Nanobody variants against the bacterial chromosome partitioning protein ParB

The target is ParB, with the sequence: MISKIGRFLDPIIVVRAQKPLEETVTYWTPNGHHRLSAMKTLGAKSITAIVVPEPSVAYQILALNTEKAHNLREKSLEVIRMYREFAHIGELGEDACVLEFEEPAFITLGLCYEARPRFSGGAYHPVLKRLDNFLTCSCREALKTRQERAKRLLELDDLIVEKVEALKARGLTSPYLKSFVVARVNPIRFRPKDAPPLSFDDAIDRMKTAAEKFTPDKIRTEDLAKSGGTPDEVE

The starting nanobody, numbered sequentially rather than by an antibody scheme, is: QWQLVESGGGLVQAGGSLRLSCTASGFMVNRAFSGWYRQTAGNEREWVAFIFLSGVIKYADSVKGRFTISRDNAKNTVYLQMNSLKPEDTAVYYCAALSRSQGEFSWGQGTPVTVSS

Computed backbone of the complex, before any changes:
């Protein structure tokens, strides 16, 4: 939704070129290019940046983002274990447990992590924050809906991983490769603010269709420099 | 690491009252899901009352209106006030707490309650 905001509040991270030989000082950004491109599209003449002096600092920042992805897995698995205990308590609704679960996305992602130990959920977390909601029926009843949502997300993940592997086979590598593909198929990214909300199922169906049409052969290294977000989980 | 210690059980006549206490160490009671279970001989533990992080409280139907759960954050203690006791309330009462990081309930050792006719 950066294109709808009109102002970019968080600074991007940039690194000075290590070997500026001839002319003006140049910078590159490890994962802020998408935000920079969005600001250019909005007509911004400048952007706030944090300049880091060396590539090693940029890699340290990427390492901190990898820690965020690991914490997502841990949080999600903790939430689903607790959820299963609450499902045994009878008529307890998810909406009574909002503070315990924190986000509805952790329930759905937790089921994905349980079912698929190598699942990398960081790419989907921003999408689920827009799509998932706490349900008003009991946790026992709601678990069926949660299992179906996890199943549908894992079906999408099969398609996304296929495209990621095709990009890797072309020699395109990035810790953000999965997030890049997910961002390209995300239908919510461009919806007007006043449009009717997409249901979880409709959004997943649209993402599946877009993933099927995603053409790895047309992706260039420059396109990957536009991606950002949480790196893929290394486990 | 987490410890829960119950107290306040004993023998009481039907219609009487008891107040159970559960003092926690190793965590803060206002940052964990916590509550009370009870167990009669030969049966599984059954839930009695819970207090959620939000402050939402739930009671089992068999005790609703007679029992009150509360917590005192300064003493790091959860209470169960049991009024209008009946012989069928006779059980060992267990304090329980659940943190997200553990994924399982931590249990106290239990405090027996006997309600005589």
């Amino acid at each position: 939704m950066i294109s709808k905001i009109g102002r970019f509040l968080d600074p991007i991270i940039v690194v000075r070129a290590q070997k500026p030989l001839e002319e003006t000082v140049t910078y590159w950004t490890p994962n802020g290019h998408h935000r920079l491109s969005a600001m250019k599209t909005l007509g911004a003449k400048s952007i706030t940046a944090i300049v880091v002096p060396e590539p090693s600092v940029a890699y340290q920042i990427l390492a901190l983002n990898t820690e965020k992805a690991h914490n997502l897995r841990e949080k999600s698995l903790e939430v689903i274990r607790m959820y299963r205990e609450f499902a045994h308590i009878g008529e307890l609704g998810e909406d009574a447990c909002v503070l315990e679960f924190e986000e509805p996305a952790f329930i759905t992602l937790g089921l994905c992590y349980e079912a698929r130990p190598r699942f990398s959920g960081g790419a989907y977390h921003p999408v689920l924050k827009r799509l998932d909601n706490f349900l008003t029926c009991s946790c026992r009843e709601a678990l069926k809906t949660r299992q179906e949502r996890a199943k549908r997300l894992l079906e999408l993940d099969d398609l996304i991983v296929e495209k990621v592997e095709a990009l890797k086979a072309r020699g395109l590598t990035s810790p953000y490769l999965k997030s890049f593909v997910v961002a390209r198929v995300n239908p919510i990214r461009f919806r007007p603010k006043d449009a009717p909300p997409l249901s979880f199922d409709d959004a997943i169906d649209r993402m599946k269709t877009a993933a099927e049409k995603f053409t790895p052969d047309k992706i260039r290294t420059e396109d990957l420099a536009k991606s950002g977000g949480t790196p893929d989980e290394v486990e | 690491q987490w410890q829960l210690v119950e107290s306040g059980g004993g023998l009481v006549q039907a219609g009487g009252s008891l107040r159970l206490s559960c003092t926690a160490s190793g965590f803060m009671v206002n940052r964990a899901f916590s509550g009370w279970y009870r167990q009669t001989a030969g049966n599984e533990r059954e839930w009695v009352a819970f207090i959620f992080l939000s402050g939402v409280i739930k009671y089992a139907d068999s005790v609703k209106g007679r029992f009150t759960i509360s917590r005192d954050n300064a003493k790091n203690t959860v209470y169960l006030q049991m009024n209008s006791l009946k012989p069928e309330d006779t059980a060992v009462y267990y304090c329980a707490a659940l943190s997200r990081s553990q994924g399982e309930f931590s249990w106290g050792q239990g405090t027996p309650v006997t309600v005589s006719s």

All structures and effects on binding described here are computed predictions, not measurements.

With the starting nanobody as the reference, the F52I, R100H mutant is a poorer predicted binder. In the reference, F52 in CDR2 lies against ParB F86, L92, C97 and E100, while R100 in CDR3 runs along ParB E78, V79 and M82 and forms a salt bridge with E102. The mutant cannot be placed reliably, and either smaller side chain could be responsible.

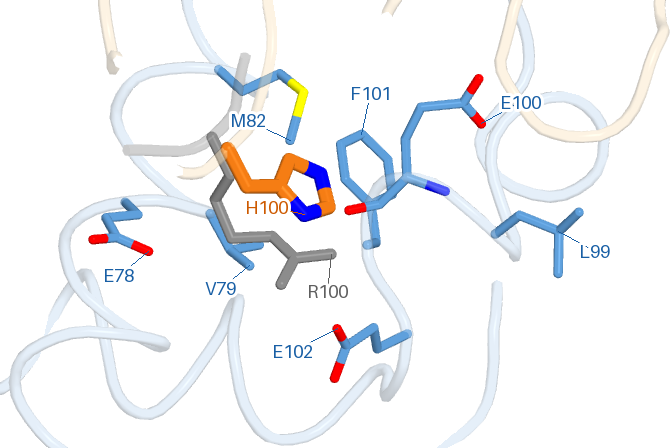
R100H overlaid on the reference pose near ParB E78, M82 and E102, with the old side chain gray, the new one orange and target residues blue. Here and below, any dashes link polar atoms that lie close in one sampled model; the text goes by what most predictions agree on, which may be fewer bonds.

Combining F33R with F50T also gives a poorer predicted binder. F33 in CDR1 and F50 in CDR2 normally cover ParB F86 and I89, respectively. No dependable complex emerges, plausibly because a charged residue and a small polar one suit this hydrophobic helical patch less well.

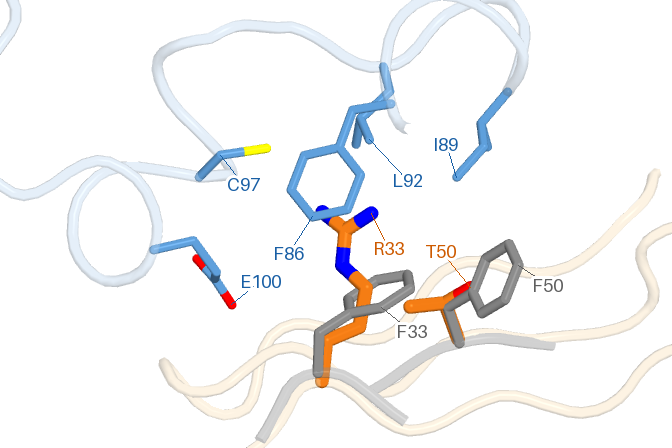
F33R and F50T overlaid on the reference pose near ParB F86 and I89.

The F52Y, S54P, S101R mutant is a poorer predicted binder. Besides altering the ring at position 52, it replaces a CDR2 serine resting on ParB L99 and a CDR3 serine grazing ParB E78. Proline may strain CDR2, but the mutant's placement is uncertain and the effects cannot be separated.

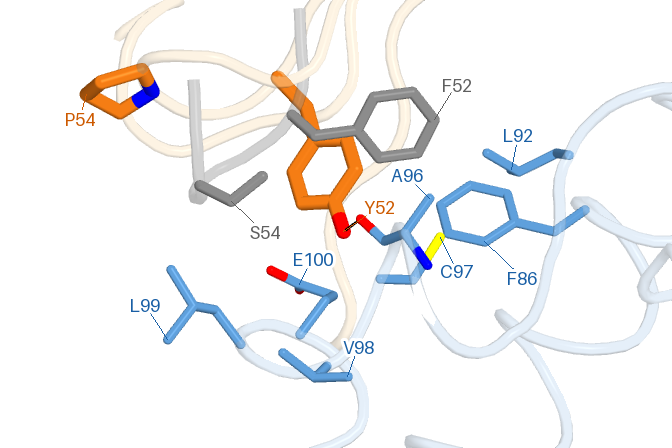
F52Y and S54P beside ParB L92, C97, L99 and E100.

Together, F52K, L53N and V56L in CDR2 make a poorer predicted binder. In the reference, L53 contacts ParB L99 and E100 and hydrogen-bonds to the latter through its backbone, whereas V56 only brushes ParB A96. Losing hydrophobic surface at positions 52 and 53 may explain why no clear binding mode remains.

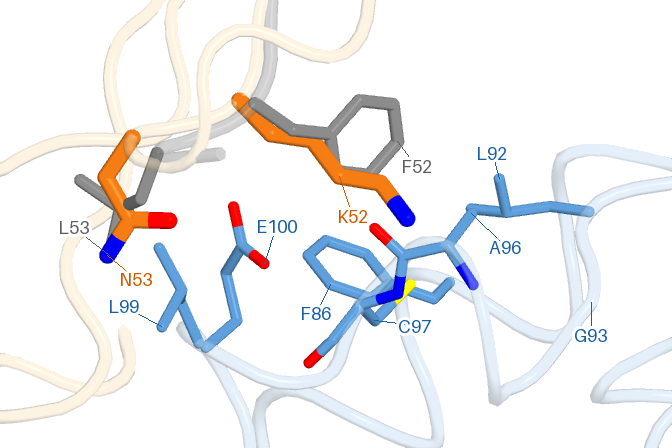
F52K and L53N overlaid on the reference pose near ParB C97, L99 and E100.

The CDR3 pair L98I and R100Y yields a poorer predicted binder. The original L98 sits on ParB M82 and F86, beside the surface covered by the nanobody's R100. The new contacts are unresolved, and either mutation could account for the decline.

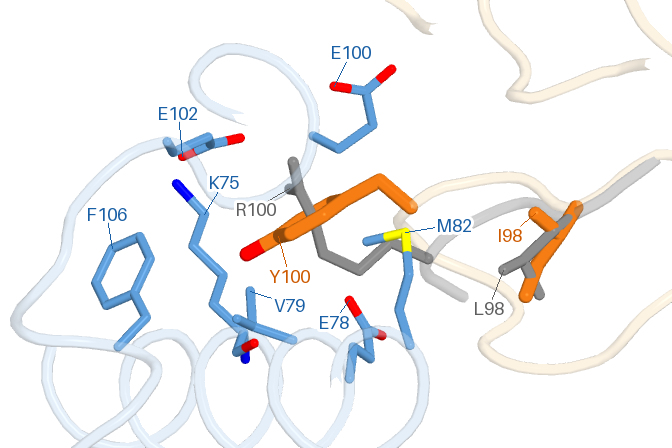
L98I and R100Y overlaid on the reference pose near ParB V79, M82 and E102.

R100Y alone is likewise a poorer predicted binder, so it is harmful without L98I. Tyrosine cannot reproduce the salt bridge to ParB E102, and its rigid ring may fit badly where the flexible arginine lay. Without a trustworthy model of the complex, neither explanation is established.

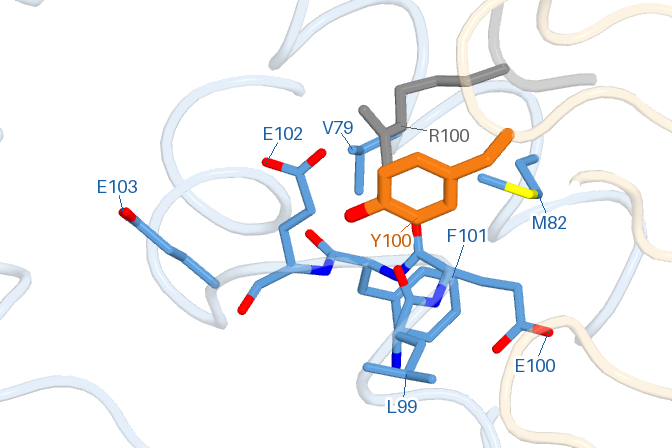
R100Y overlaid on the reference pose near ParB V79, M82 and E102.

The single mutation L98Q produces a poorer predicted binder. Its position on the target is ill defined, but glutamine would bring a polar amide to ParB M82 and F86. These residues probably need a nonpolar partner.

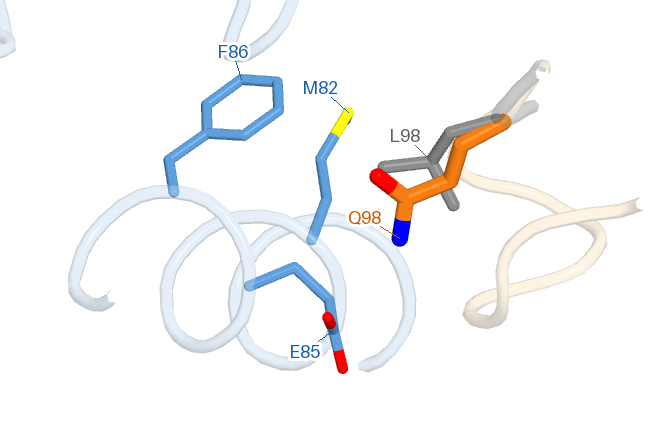
L98Q overlaid on the reference pose near ParB M82, E85 and F86.

A mutant carrying F33Y, L53I and G103Y is a poorer predicted binder. It adds a hydroxyl near ParB F86, shifts the side-chain branching beside ParB L99, and inserts a large ring where a CDR3 glycine skims ParB R81. Crowding is possible, although the modelled complex is too uncertain to single out a cause.

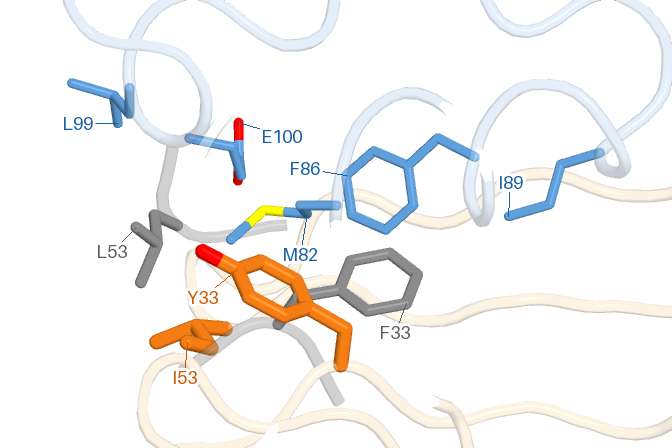
F33Y and L53I beside ParB F86, L99 and E100.

F52Y on its own gives a better predicted binder and becomes the reference. The tyrosine keeps contact with ParB C97 and E100 and trades F86 and L92 for A96. Elsewhere, nanobody F50 gains ParB L92 and nanobody F105 gains ParB I89, while nanobody W47, K58 and R100 lose their packing against ParB I89, L92 and E102, respectively. The longer ring appears to settle the interface differently. Its benefit suggests that S54P or S101R was the liability in the earlier triple mutant.

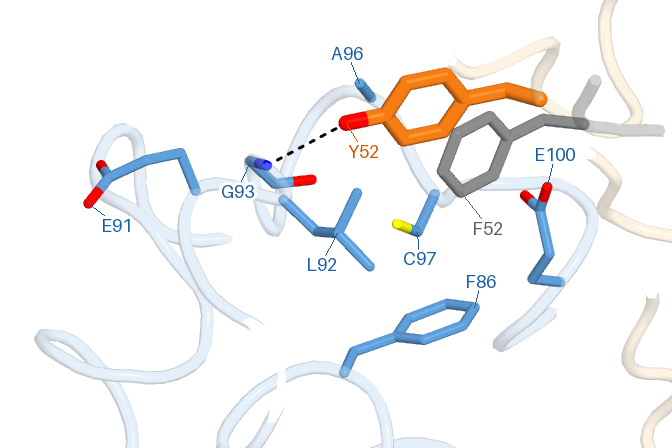
F52Y beside ParB L92, A96, C97 and E100.

Against this reference, Y52P with S54T is a poorer predicted binder. Threonine preserves the contact with ParB L99, but proline gives up ParB A96 and C97 and scarcely reaches E100. The missing aromatic ring is therefore the likelier cause.

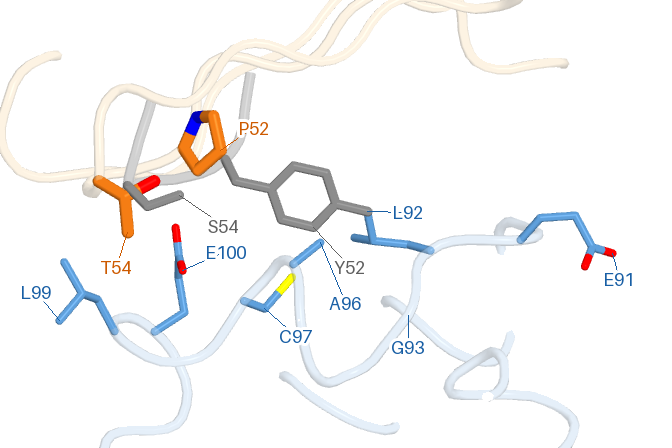
Y52P and S54T beside ParB A96, C97, L99 and E100.

The Y52R, S99N mutant is a far poorer predicted binder. A flexible, charged chain replaces the ring on ParB A96, C97 and E100, and no reliable complex is obtained. Because S99 in CDR3 has only marginal contact with ParB M82, suspicion falls mainly on Y52R.

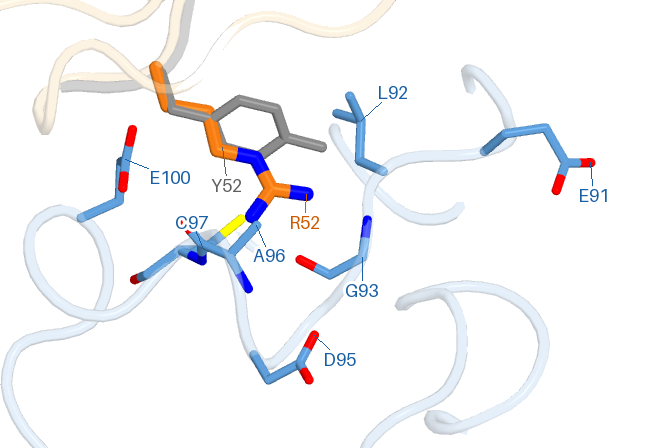
Y52R overlaid on the reference pose near ParB A96, C97 and E100.

Introducing L53Y and S101K also makes a far poorer predicted binder. Tyrosine may be too bulky to preserve the leucine's fit against ParB L99 and its backbone hydrogen bond to ParB E100. The binding mode is unresolved, however, and the lysine near ParB E78 may contribute.

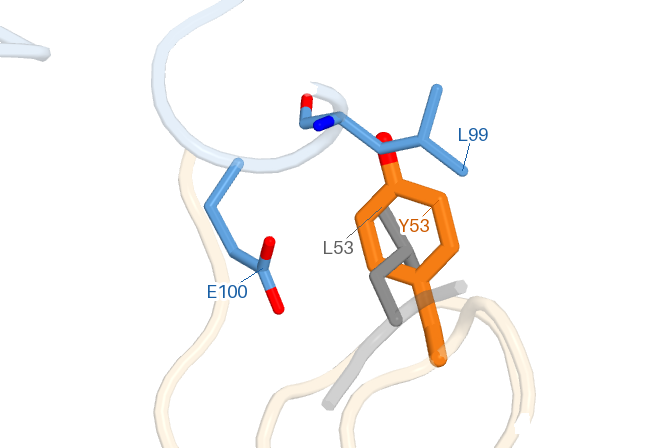
L53Y overlaid on the reference pose near ParB L99 and E100.

The L53I, G103P mutant is a far better predicted binder, and both mutations pass into the reference. Isoleucine retains the leucine's contacts with ParB L99 and E100, including the backbone hydrogen bond. Whereas glycine hardly met ParB R81 and E85, proline rests against E78, R81 and M82 on that helix and may also stiffen CDR3. Nanobody F33 gains ParB E100, and nanobody W47 and K58 regain ParB I89 and L92, respectively. The new contacts point to proline as the larger contributor, but neither mutation is tested alone.

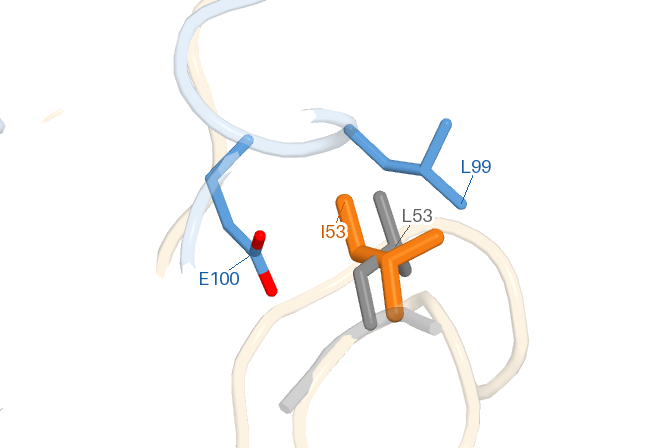
L53I beside ParB L99 and E100.

Adding Y52W, L98I and R100I gives a better predicted binder, which becomes the reference. Tryptophan holds ParB A96, C97 and E100 and extends to L92, which nanobody F33 and K58 cease to pack against. I98 keeps the leucine's contacts with ParB M82, E85 and F86, and nanobody F105 picks up ParB E85. At position 100, isoleucine gives up ParB M82 and the salt bridges that arginine made with E78 and E102 in the preceding reference. It still meets ParB K75, E78, V79 and E102, and adds E100 and F101. A positive charge is thus dispensable here in this combination, perhaps because nonpolar packing compensates, though the gain cannot be assigned to any one mutation.

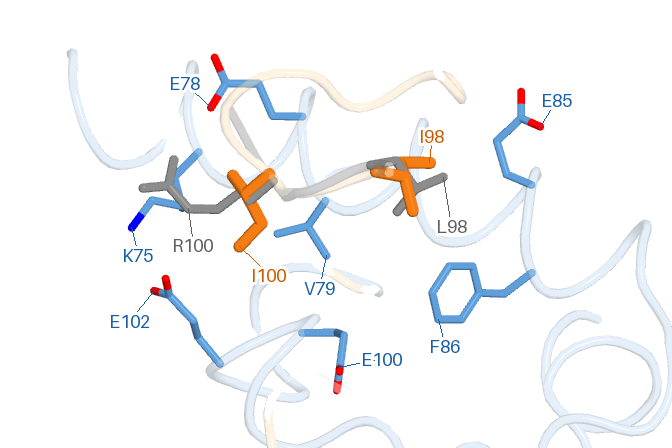
L98I and R100I beside ParB E78, V79, F86 and E102.

Pairing S54F with P103E results in a far poorer predicted binder. Glutamate removes the proline ring from ParB E78, R81 and M82 and could be repelled by the first of these. Phenylalanine adds bulk where serine only lightly touched ParB L99 and E100. Either could explain the lack of a well-defined complex.

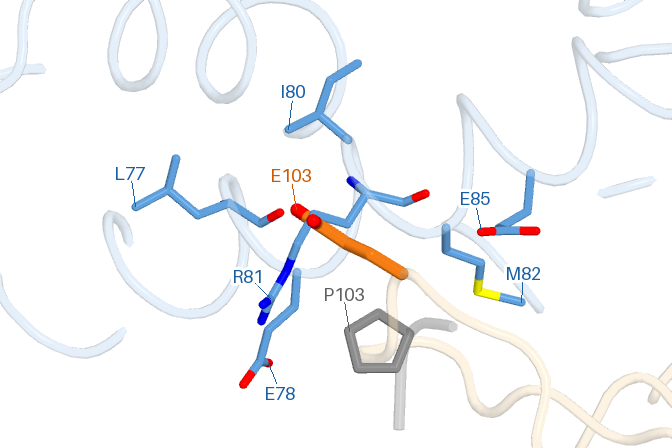
P103E overlaid on the reference pose near ParB E78, R81, M82 and E85.

The F33E, W52V, P103W mutant is a far poorer predicted binder. It puts an acid beside ParB F86 and E100, shrinks the side chain spanning ParB L92, A96 and C97, and replaces the compact proline with a large ring. All are plausible liabilities, and its uncertain placement does not distinguish among them.

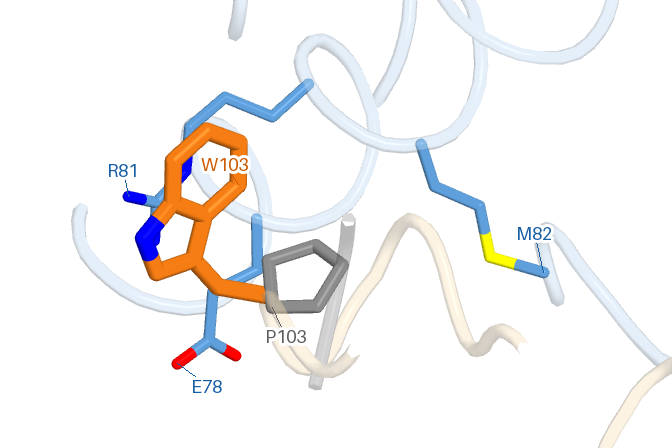
P103W overlaid on the reference pose near ParB E78, R81 and M82.

With K58Y and S99I, the nanobody is a far poorer predicted binder. In the reference, K58 in CDR2 hydrogen-bonds to the backbone of ParB loop residue E91, and S99 lies at the edge of ParB M82. Tyrosine may lose that bond, or isoleucine may disturb CDR3, but there are no dependable new contacts to tell.

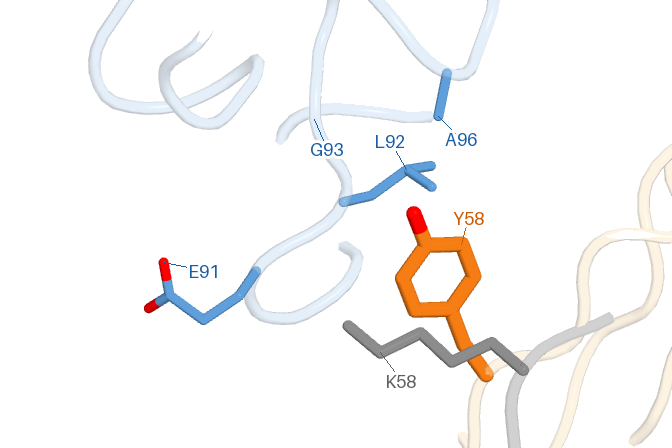
K58Y beside ParB E91, L92, G93 and A96.

The best design in the series carries F52W, L53I, L98I, R100I and G103P, and is a far better predicted binder than the start, with a confidently modelled interface. Its sequence is: QWQLVESGGGLVQAGGSLRLSCTASGFMVNRAFSGWYRQTAGNEREWVAFIWISGVIKYADSVKGRFTISRDNAKNTVYLQMNSLKPEDTAVYYCAAISISQPEFSWGQGTPVTVSS

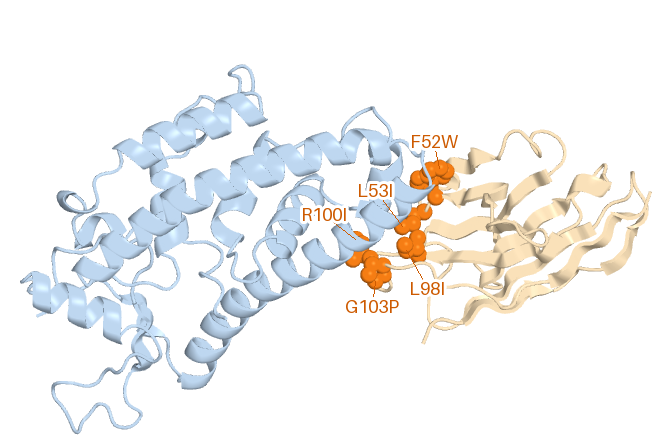
The final complex, with ParB pale blue, the nanobody pale orange and side chains that differ from the start as orange spheres.

Overall, the predictions favor a largely hydrophobic nanobody surface, despite the many glutamates at this site on ParB. Aromatic residues carry much of it: F33 on ParB F86 and E100, F50 on ParB I89 and L92, F105 on ParB E85 and I89, and tyrosine or tryptophan at position 52 over ParB A96, C97 and E100. Leucine or isoleucine suits position 53, whose backbone bonds to ParB E100, and position 98, on ParB M82 and F86. Isoleucine at 100, proline at 103 against the ParB helix, and lysine at 58 reaching the ParB E91 backbone complete the favored interface.

Single mutants argue against glutamine at nanobody position 98 and tyrosine at 100. Less directly, combined mutants disfavor non-aromatic residues at 52, charge at 33, asparagine or tyrosine at 53, bulky or acidic residues at 103, and replacing F50, K58 or the serines at 54, 99 and 101. These cautions are tentative, since F52Y, L53I and L98I each occur in both poorer and better predicted binders.